The target is an HPr domain-containing protein from unclassified Candidatus Omnitrophota.

Target sequence, whose residues carry no prefix: MKVKKKMRVRAKLGLHARPAAMFVEAANKFISKIRVRKDDLVVDGKSILNILMLGVECGDEILVEAEGEDAHQAVETLQEIVDKEDV

Starting antibody Fv, with heavy (H:) and light (L:) chains each numbered sequentially: VH: EVQLQQSGPGLVKPSQTLSLTCAISGDSSSGTISIWNWIRQSPSRGLEWLGRTLLSPDELNDYAVSVKSRITINPDTSKNQFSLQLNSVTPEDTAVYYCARSQISLGPGGGFGGFDVWGQGTMVTVSS VL: QAVVTQPASVSGSPGQSITISCTGTSSEIGYRRSISWYQQHPGKAPKLIIYEVSKRPSGISYRFSGSKSGNTASLTISGLQAEDEANYYCSSGAGRPSFGGGTKVTVL

Predicted complex (target, then binder):
Amino acid sequence: MKVKKKMRVRAKLGLHARPAAMFVEAANKFISKIRVRKDDLVVDGKSILNILMLGVECGDEILVEAEGEDAHQAVETLQEIVDKEDV
Amino acid sequence: EVQLQQSGPGLVKPSQTLSLTCAISGDSSSGTISIWNWIRQSPSRGLEWLGRTLLSPDELNDYAVSVKSRITINPDTSKNQFSLQLNSVTPEDTAVYYCARSQISLGPGGGFGGFDVWGQGTMVTVSS
Amino acid sequence: QAVVTQPASVSGSPGQSITISCTGTSSEIGYRRSISWYQQHPGKAPKLIIYEVSKRPSGISYRFSGSKSGNTASLTISGLQAEDEANYYCSSGAGRPSFGGGTKVTVL
Repeated sequence: MKVKKKMRVRAKLGLHARPAAMFVEAANKFISKIRVRKDDLVVDGKSILNILMLGVECGDEILVEAEGEDAHQAVETLQEIVDKEDV
Repeated sequence: EVQLQQSGPGLVKPSQTLSLTCAISGDSSSGTISIWNWIRQSPSRGLEWLGRTLLSPDELNDYAVSVKSRITINPDTSKNQFSLQLNSVTPEDTAVYYCARSQISLGPGGGFGGFDVWGQGTMVTVSS
Repeated sequence: QAVVTQPASVSGSPGQSITISCTGTSSEIGYRRSISWYQQHPGKAPKLIIYEVSKRPSGISYRFSGSKSGNTASLTISGLQAEDEANYYCSSGAGRPSFGGGTKVTVL
């Protein structure tokens, strides 16, 4: 099962600091393989270093791809994290 | 304090490969992740970011679209250095090449710290 | 790649304040935290003077300040001194940065 979704990052810090940690911690709870793309750079969504290297800021759009048996649940959970503005 | 020392030839013929090395010395601050970059500067293009590496076993590299087909950045963790290779150069690649550090803060207000340490620069001329 | 715009030159007399603008879109400037300013004297590497819009690295004079309003970031140099004569570049982006074309500051 493969699920892809474009997400606009609402957190003021983007995917840095606490928002990045929350994203990676949540991603690691799923069996699915998680990929995150910004521009033409694709990184491992379960790696804090990869997420930080991606350089995602507030207002940026990312493509999240999950592949595995829990792919739908993974994307839904990650969307909720990306939608939080006050983190 | 981190310092960056560049080395490599300053004259390269068209169609050949430009190769530069950046040696890293000194201590980084705790609570940050260092990103190692190549940036070049020419009168016609100004400052232009070329790419970056984490200097880690993951070998995650990120390259500017304009040079992605020709560039390679090689981290060497054992020598604490990283290199730039730019293939098939033309006179438009003539520039001063800099290596530079950027940092990502891991603390509660963390973010991107800009390019806070630069090498001395290497003037590279591409000419017959 | 995104393009941010700076004036080609700005001049001021010793002791005055000058401001250099860096203008882009909401995605280039307006929403971004990752806005930096660099000073470059002839023959030297650029030097970071402002990061994250308004923060000064250790060792940078309080005469340098950064701000942002709407889609324009600004560098202000107060108490202008002869050594401030240099080129100044803004940059935008935490991932892949874009640099402005630079502003030559002349001290009259």

Every structure and outcome described here was computed, and none was measured.

The first design paired H:L106S in CDR-H3 with L:A94K in CDR-L3, and it greatly underperformed the starting antibody in silico. L:A94 had nestled against G55 and E57, hydrogen bonding to E57 through its backbone, while H:L106 only grazed L52. A long lysine may not have fitted the alanine's spot, but the variant's placement was too uncertain to tell.

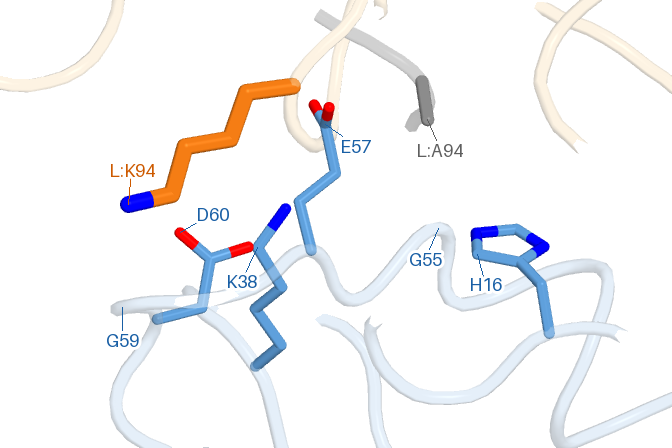
L:A94K near H16, K38, G55 and E57, with the variant laid onto the parent's pose (old side chain gray, new one orange, target residues blue). In every panel, a dashed line is a polar contact in that particular model; the text counts only contacts that most of the models share.

Combining H:I33T (CDR-H1), H:L60M (CDR-H2), L:G93S and L:A94G (both CDR-L3) lowered predicted affinity. The smaller, more polar threonine gave up isoleucine's contact with L49, and the methionine traded N50 for L41. L:S93 stayed marginal, while L:G94 left G55 and E57 for a backbone hydrogen bond to K38. Lost packing at H:33 and L:94 may have outweighed the new contacts.

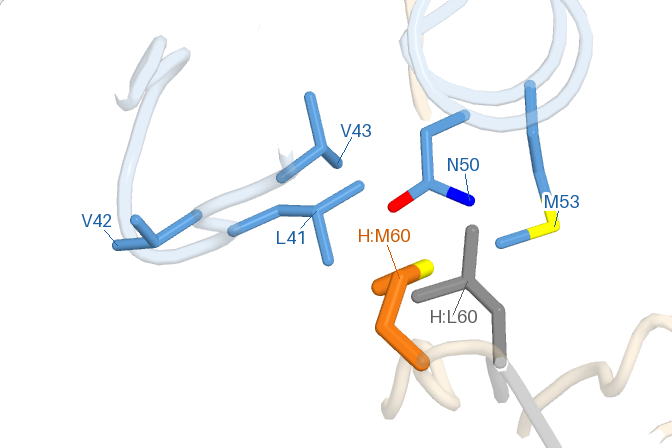
H:L60M beside L41, V43, N50 and M53.

Next came H:L54P and H:L60V in CDR-H2, H:G109R in CDR-H3 and L:Y31K in CDR-L1. The result was a predicted gain, and this design became the parent. The proline reached L49 as well as M53, and nearby H:E59 picked up L49 and a hydrogen bond to N50. The shorter valine loosened its hold on the target, and the arginine and lysine made only glancing contacts. A better-seated CDR-H2 was one plausible explanation.

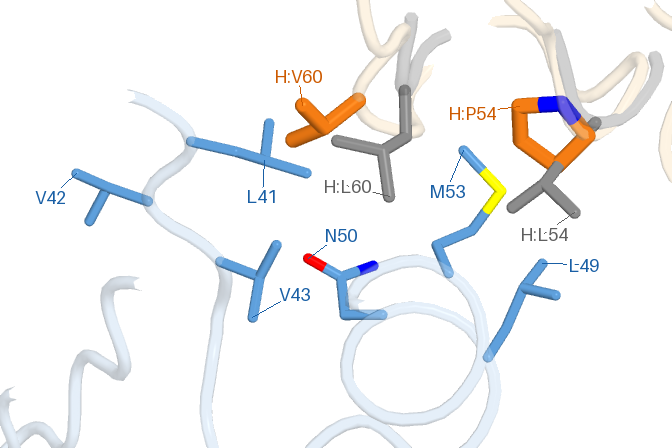
H:L60V and H:L54P facing V43, L49, N50 and M53.

H:R109Q and H:G110S in CDR-H3, together with L:R96Q in CDR-L3, were expected to hurt badly. The serine gained a hydrogen bond to the backbone of A17, while H:Q109 had no lasting contact. Neutral L:Q96 could not keep the arginine's salt bridge with D40, which was the most visible cost.

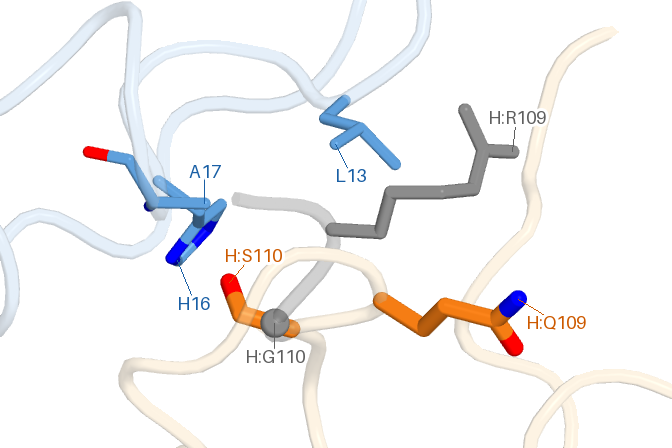
H:G110S and H:R109Q near L13, H16 and A17.

With H:E59G in CDR-H2 and L:S34R in CDR-L1, predicted affinity was about unchanged, and the parent stayed. The glycine gave up glutamate's hold on L49 and N50. The arginine replaced serine's hydrogen bonds to E57 with a salt bridge and also bonded to the backbone of G55. However, L:A94 lost its G55 contact and its bond to E57, so gains and losses may have cancelled.

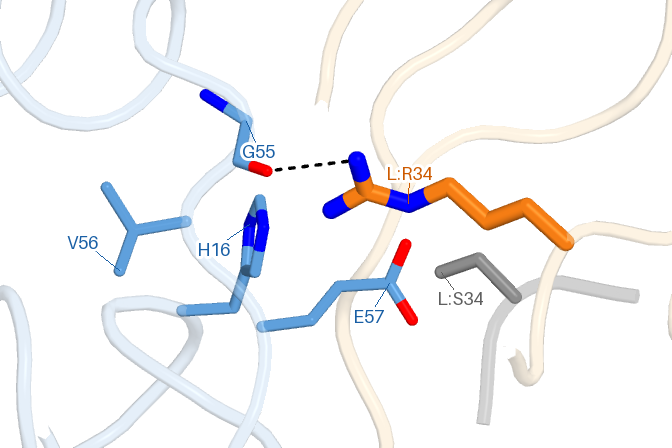
L:S34R with H16, G55, V56 and E57.

A large predicted loss followed H:I35E in CDR-H1 and L:G93T in CDR-L3. In the parent, H:I35 lay against M53 and L:G93 just brushed E57. The variant could not be placed reliably, leaving no contacts to compare, though setting a charged carboxylate against a greasy methionine would probably be costly.

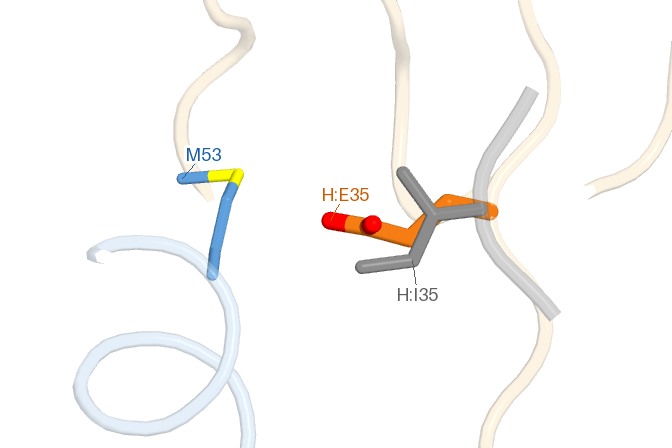
H:I35E and the target's M53.

The design carrying H:R52M (CDR-H2), H:G107V (CDR-H3) and L:G95F (CDR-L3) underperformed by a wide margin in silico. The methionine still touched M53 but could not donate arginine's hydrogen bond to its backbone, and the valine remained peripheral. The phenylalanine found L49, L52 and M53 in a shifted pose, in which H:I35 and H:P54 lost M53 and L:R32 lost its salt bridge to E57. The new hydrophobic contacts seemed to come at the expense of established ones.

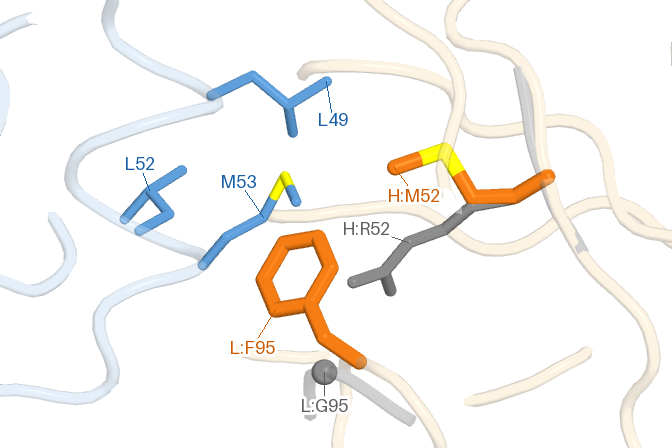
L:G95F and H:R52M near L49, L52 and M53, with the parent laid onto the new pose.

Introducing two aspartates, H:P54D in CDR-H2 and H:G110D in CDR-H3, left predicted affinity much lower. H:D54 kept M53 but lost L49, and H:E59 came away from L49 and N50. H:D110, like the glycine before it, hardly met the target. A charge beside the hydrophobic L49 and M53 was the likelier problem.

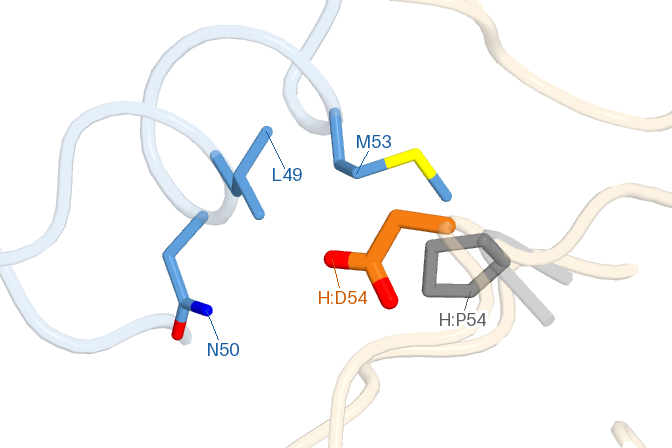
H:P54D beside L49, N50 and M53.

H:L106F and H:G107Q in CDR-H3, plus L:G95N in CDR-L3, produced a steep predicted loss. Both heavy-chain replacements only skimmed A17. The asparagine turned glycine's faint contact with L54 and G55 into a close one, including a hydrogen bond to the backbone of L54. These contacts did not explain the outcome.

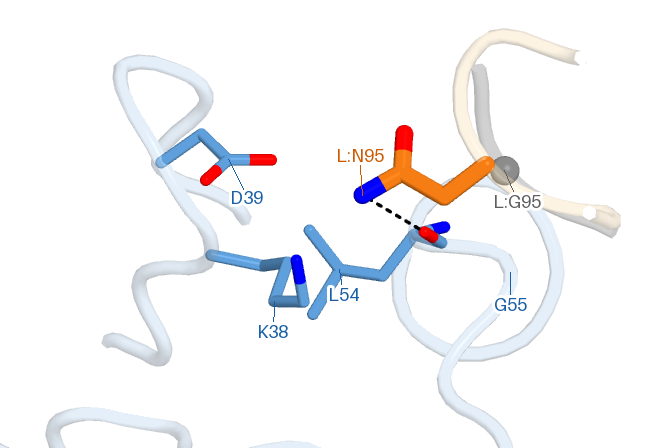
L:G95N near K38, D39, L54 and G55.

Another design combined H:S30P (CDR-H1), H:E59P (CDR-H2) and H:F112W (CDR-H3). It outperformed the parent in silico and replaced it. Neither proline held on to the target, so the H:E59 contacts were gone. Where phenylalanine had made no steady contact, tryptophan lay against L15, H16, G55 and V56 and hydrogen bonded to the backbone of L52. H:S105, H:G110 and H:G111 also gained backbone bonds to H16. The larger ring, with its NH donor, plausibly anchored the loop, although it was not introduced alone.

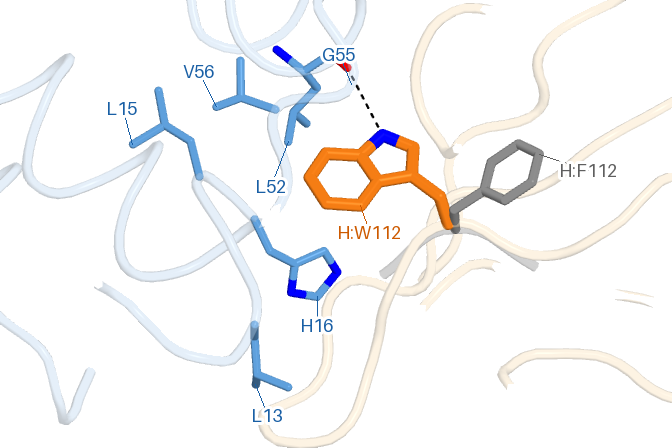
H:F112W among L13, L15, H16, L52, G55 and V56.

H:I104L and H:W112E (CDR-H3), L:S34Y (CDR-L1) and L:R96K (CDR-L3) were together expected to hurt. The conservative swaps kept their partners, leucine against L52 and lysine paired with D40. The tyrosine exchanged serine's hydrogen bonds to E57 for one to the backbone of L13. The glutamate retained only H16 from tryptophan's broad footprint, and the loop's backbone bonds to H16 vanished, supporting the idea of an aromatic anchor.

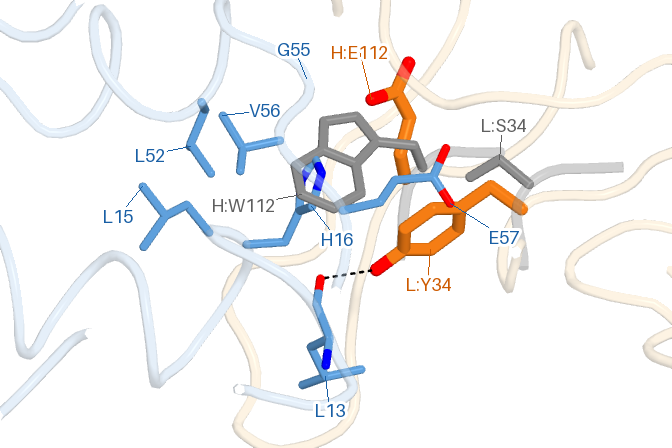
H:W112E and L:S34Y with L13, L15, H16, L52 and E57.

Predicted affinity fell sharply with H:G110E in CDR-H3 and L:R32F and L:S34T in CDR-L1. The phenylalanine removed arginine's salt bridges to E57 and D60, and the threonine failed to keep serine's hydrogen bonds to E57. CDR-H3 also lost its backbone bonds to H16. Leaving the acidic patch without these partners probably accounted for much of the drop.

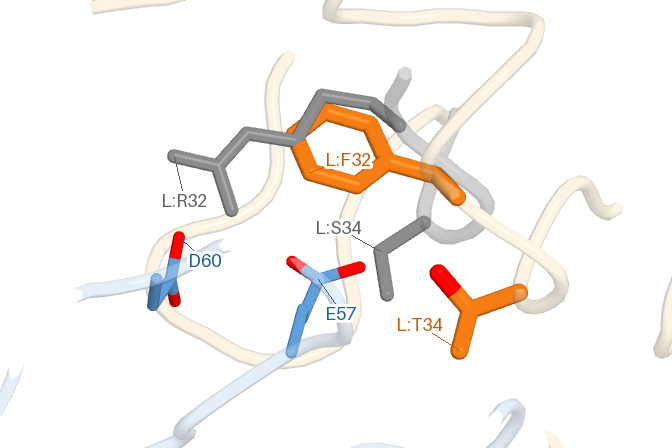
L:R32F and L:S34T opposite E57 and D60.

H:R52K in CDR-H2, with H:S105T and H:G110D in CDR-H3, performed about like the parent in silico and was not carried forward. Lysine preserved both the contact with M53 and the hydrogen bond to its backbone, suggesting that either basic side chain could serve. H:T105 and H:D110 lost their backbone bonds to H16, so those particular bonds appeared dispensable.

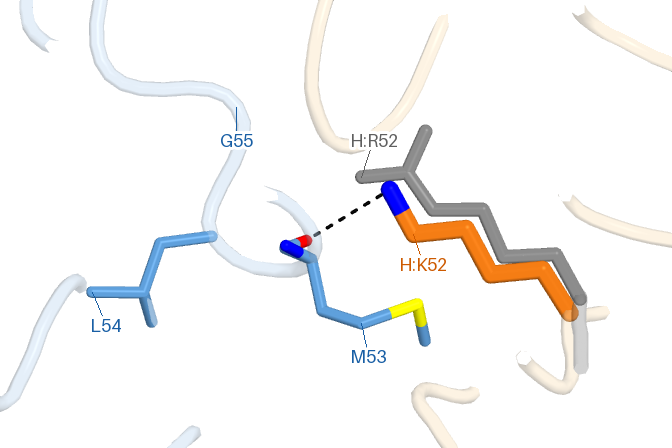
H:R52K near M53, L54 and G55.

Pairing H:I104A in CDR-H3 with L:G93S in CDR-L3 gave a large predicted loss. The alanine still reached L52, and the serine remained at the edge of E57. Elsewhere, H:I33 and H:L106 picked up I48, while H:S105 and H:G110 lost their bonds to H16. Alanine may have buried too little of L52, but L:G93S had also appeared in an earlier loss and could have contributed.

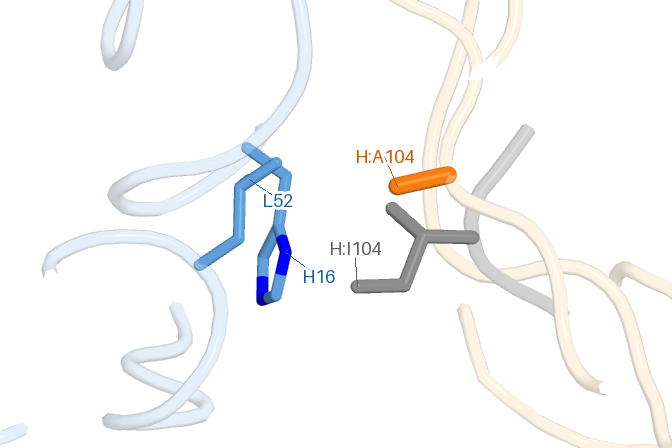
H:I104A beside H16 and L52.

H:P57S in CDR-H2 and H:G107R in CDR-H3 raised predicted affinity, making this design the parent. Neither position engaged the target firmly before or after. Instead, the backbone bonding to H16 moved from H:S105, H:G110 and H:G111 to H:P108. H:R109 settled against L13, and L:R33 bonded to that residue's backbone. Any benefit was probably indirect, through loop shape.

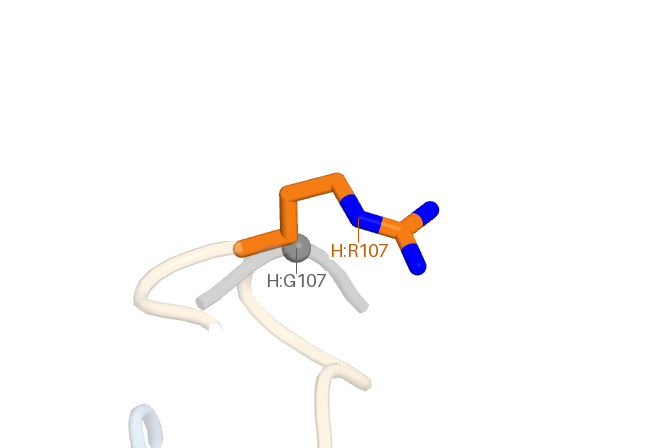
H:G107R, with no target residue close enough to be drawn.

The combination of H:G110A in CDR-H3 and L:G95Y in CDR-L3 was expected to hurt substantially. The alanine gained a backbone bond to H16. Where glycine had made only light contact, tyrosine pressed against K38, L54 and G55 and hydrogen bonded to D39 and the backbone of K38. Meanwhile, H:P108 lost H16, H:R109 lost L13 and H:W112 lost its bond to L52. Every design replacing L:G95 had fared much worse despite new contacts there, hinting that the loop needed glycine's small size or flexibility.

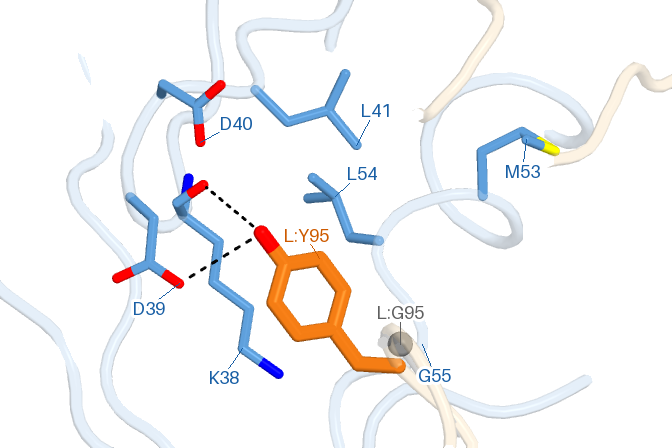
L:G95Y near K38, D39, L54 and G55.

The best design overall carried H:S30P, H:L54P, H:P57S, H:E59P, H:L60V, H:G107R, H:G109R, H:F112W and L:Y31K. It far outperformed the starting antibody in silico, and its interface was predicted with confidence.

Final sequence: VH: EVQLQQSGPGLVKPSQTLSLTCAISGDSSPGTISIWNWIRQSPSRGLEWLGRTPLSSDPVNDYAVSVKSRITINPDTSKNQFSLQLNSVTPEDTAVYYCARSQISLRPRGGWGGFDVWGQGTMVTVSS VL: QAVVTQPASVSGSPGQSITISCTGTSSEIGKRRSISWYQQHPGKAPKLIIYEVSKRPSGISYRFSGSKSGNTASLTISGLQAEDEANYYCSSGAGRPSFGGGTKVTVL

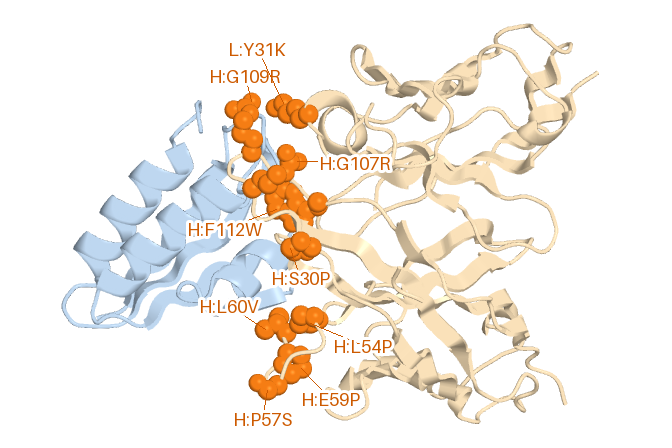
The whole final complex, with the target pale blue, the binder pale orange and side chains that differ from the start as orange spheres.

The predictions favored a binder that covered the target's hydrophobic helix with nonpolar side chains: H:I33, H:I35 and H:P54 against L49 and M53, and H:I104 against L52. Beside them, arginine or lysine at H:52 supplied a hydrogen bond to the backbone of M53. Tryptophan at H:112 suited the site between L15, H16 and G55, with CDR-H3 also offering a backbone bond to H16.

On the acidic loops, the models preferred positive charges and hydrogen-bond donors. L:R32 paired with E57 and D60, while L:R96 and framework H:K68 paired with D40. L:R33, L:S34 and the small L:A94 added hydrogen bonds to E57.

The predictions disfavored designs that put acids at H:35, H:54 or H:112, removed the charge at L:32 or L:96, or replaced L:G93, L:A94 or L:G95. Because mutations always came in groups, each preference remained an inference. Across the designs, extra contacts at one residue were a poor guide to predicted affinity, especially when established contacts were lost around it.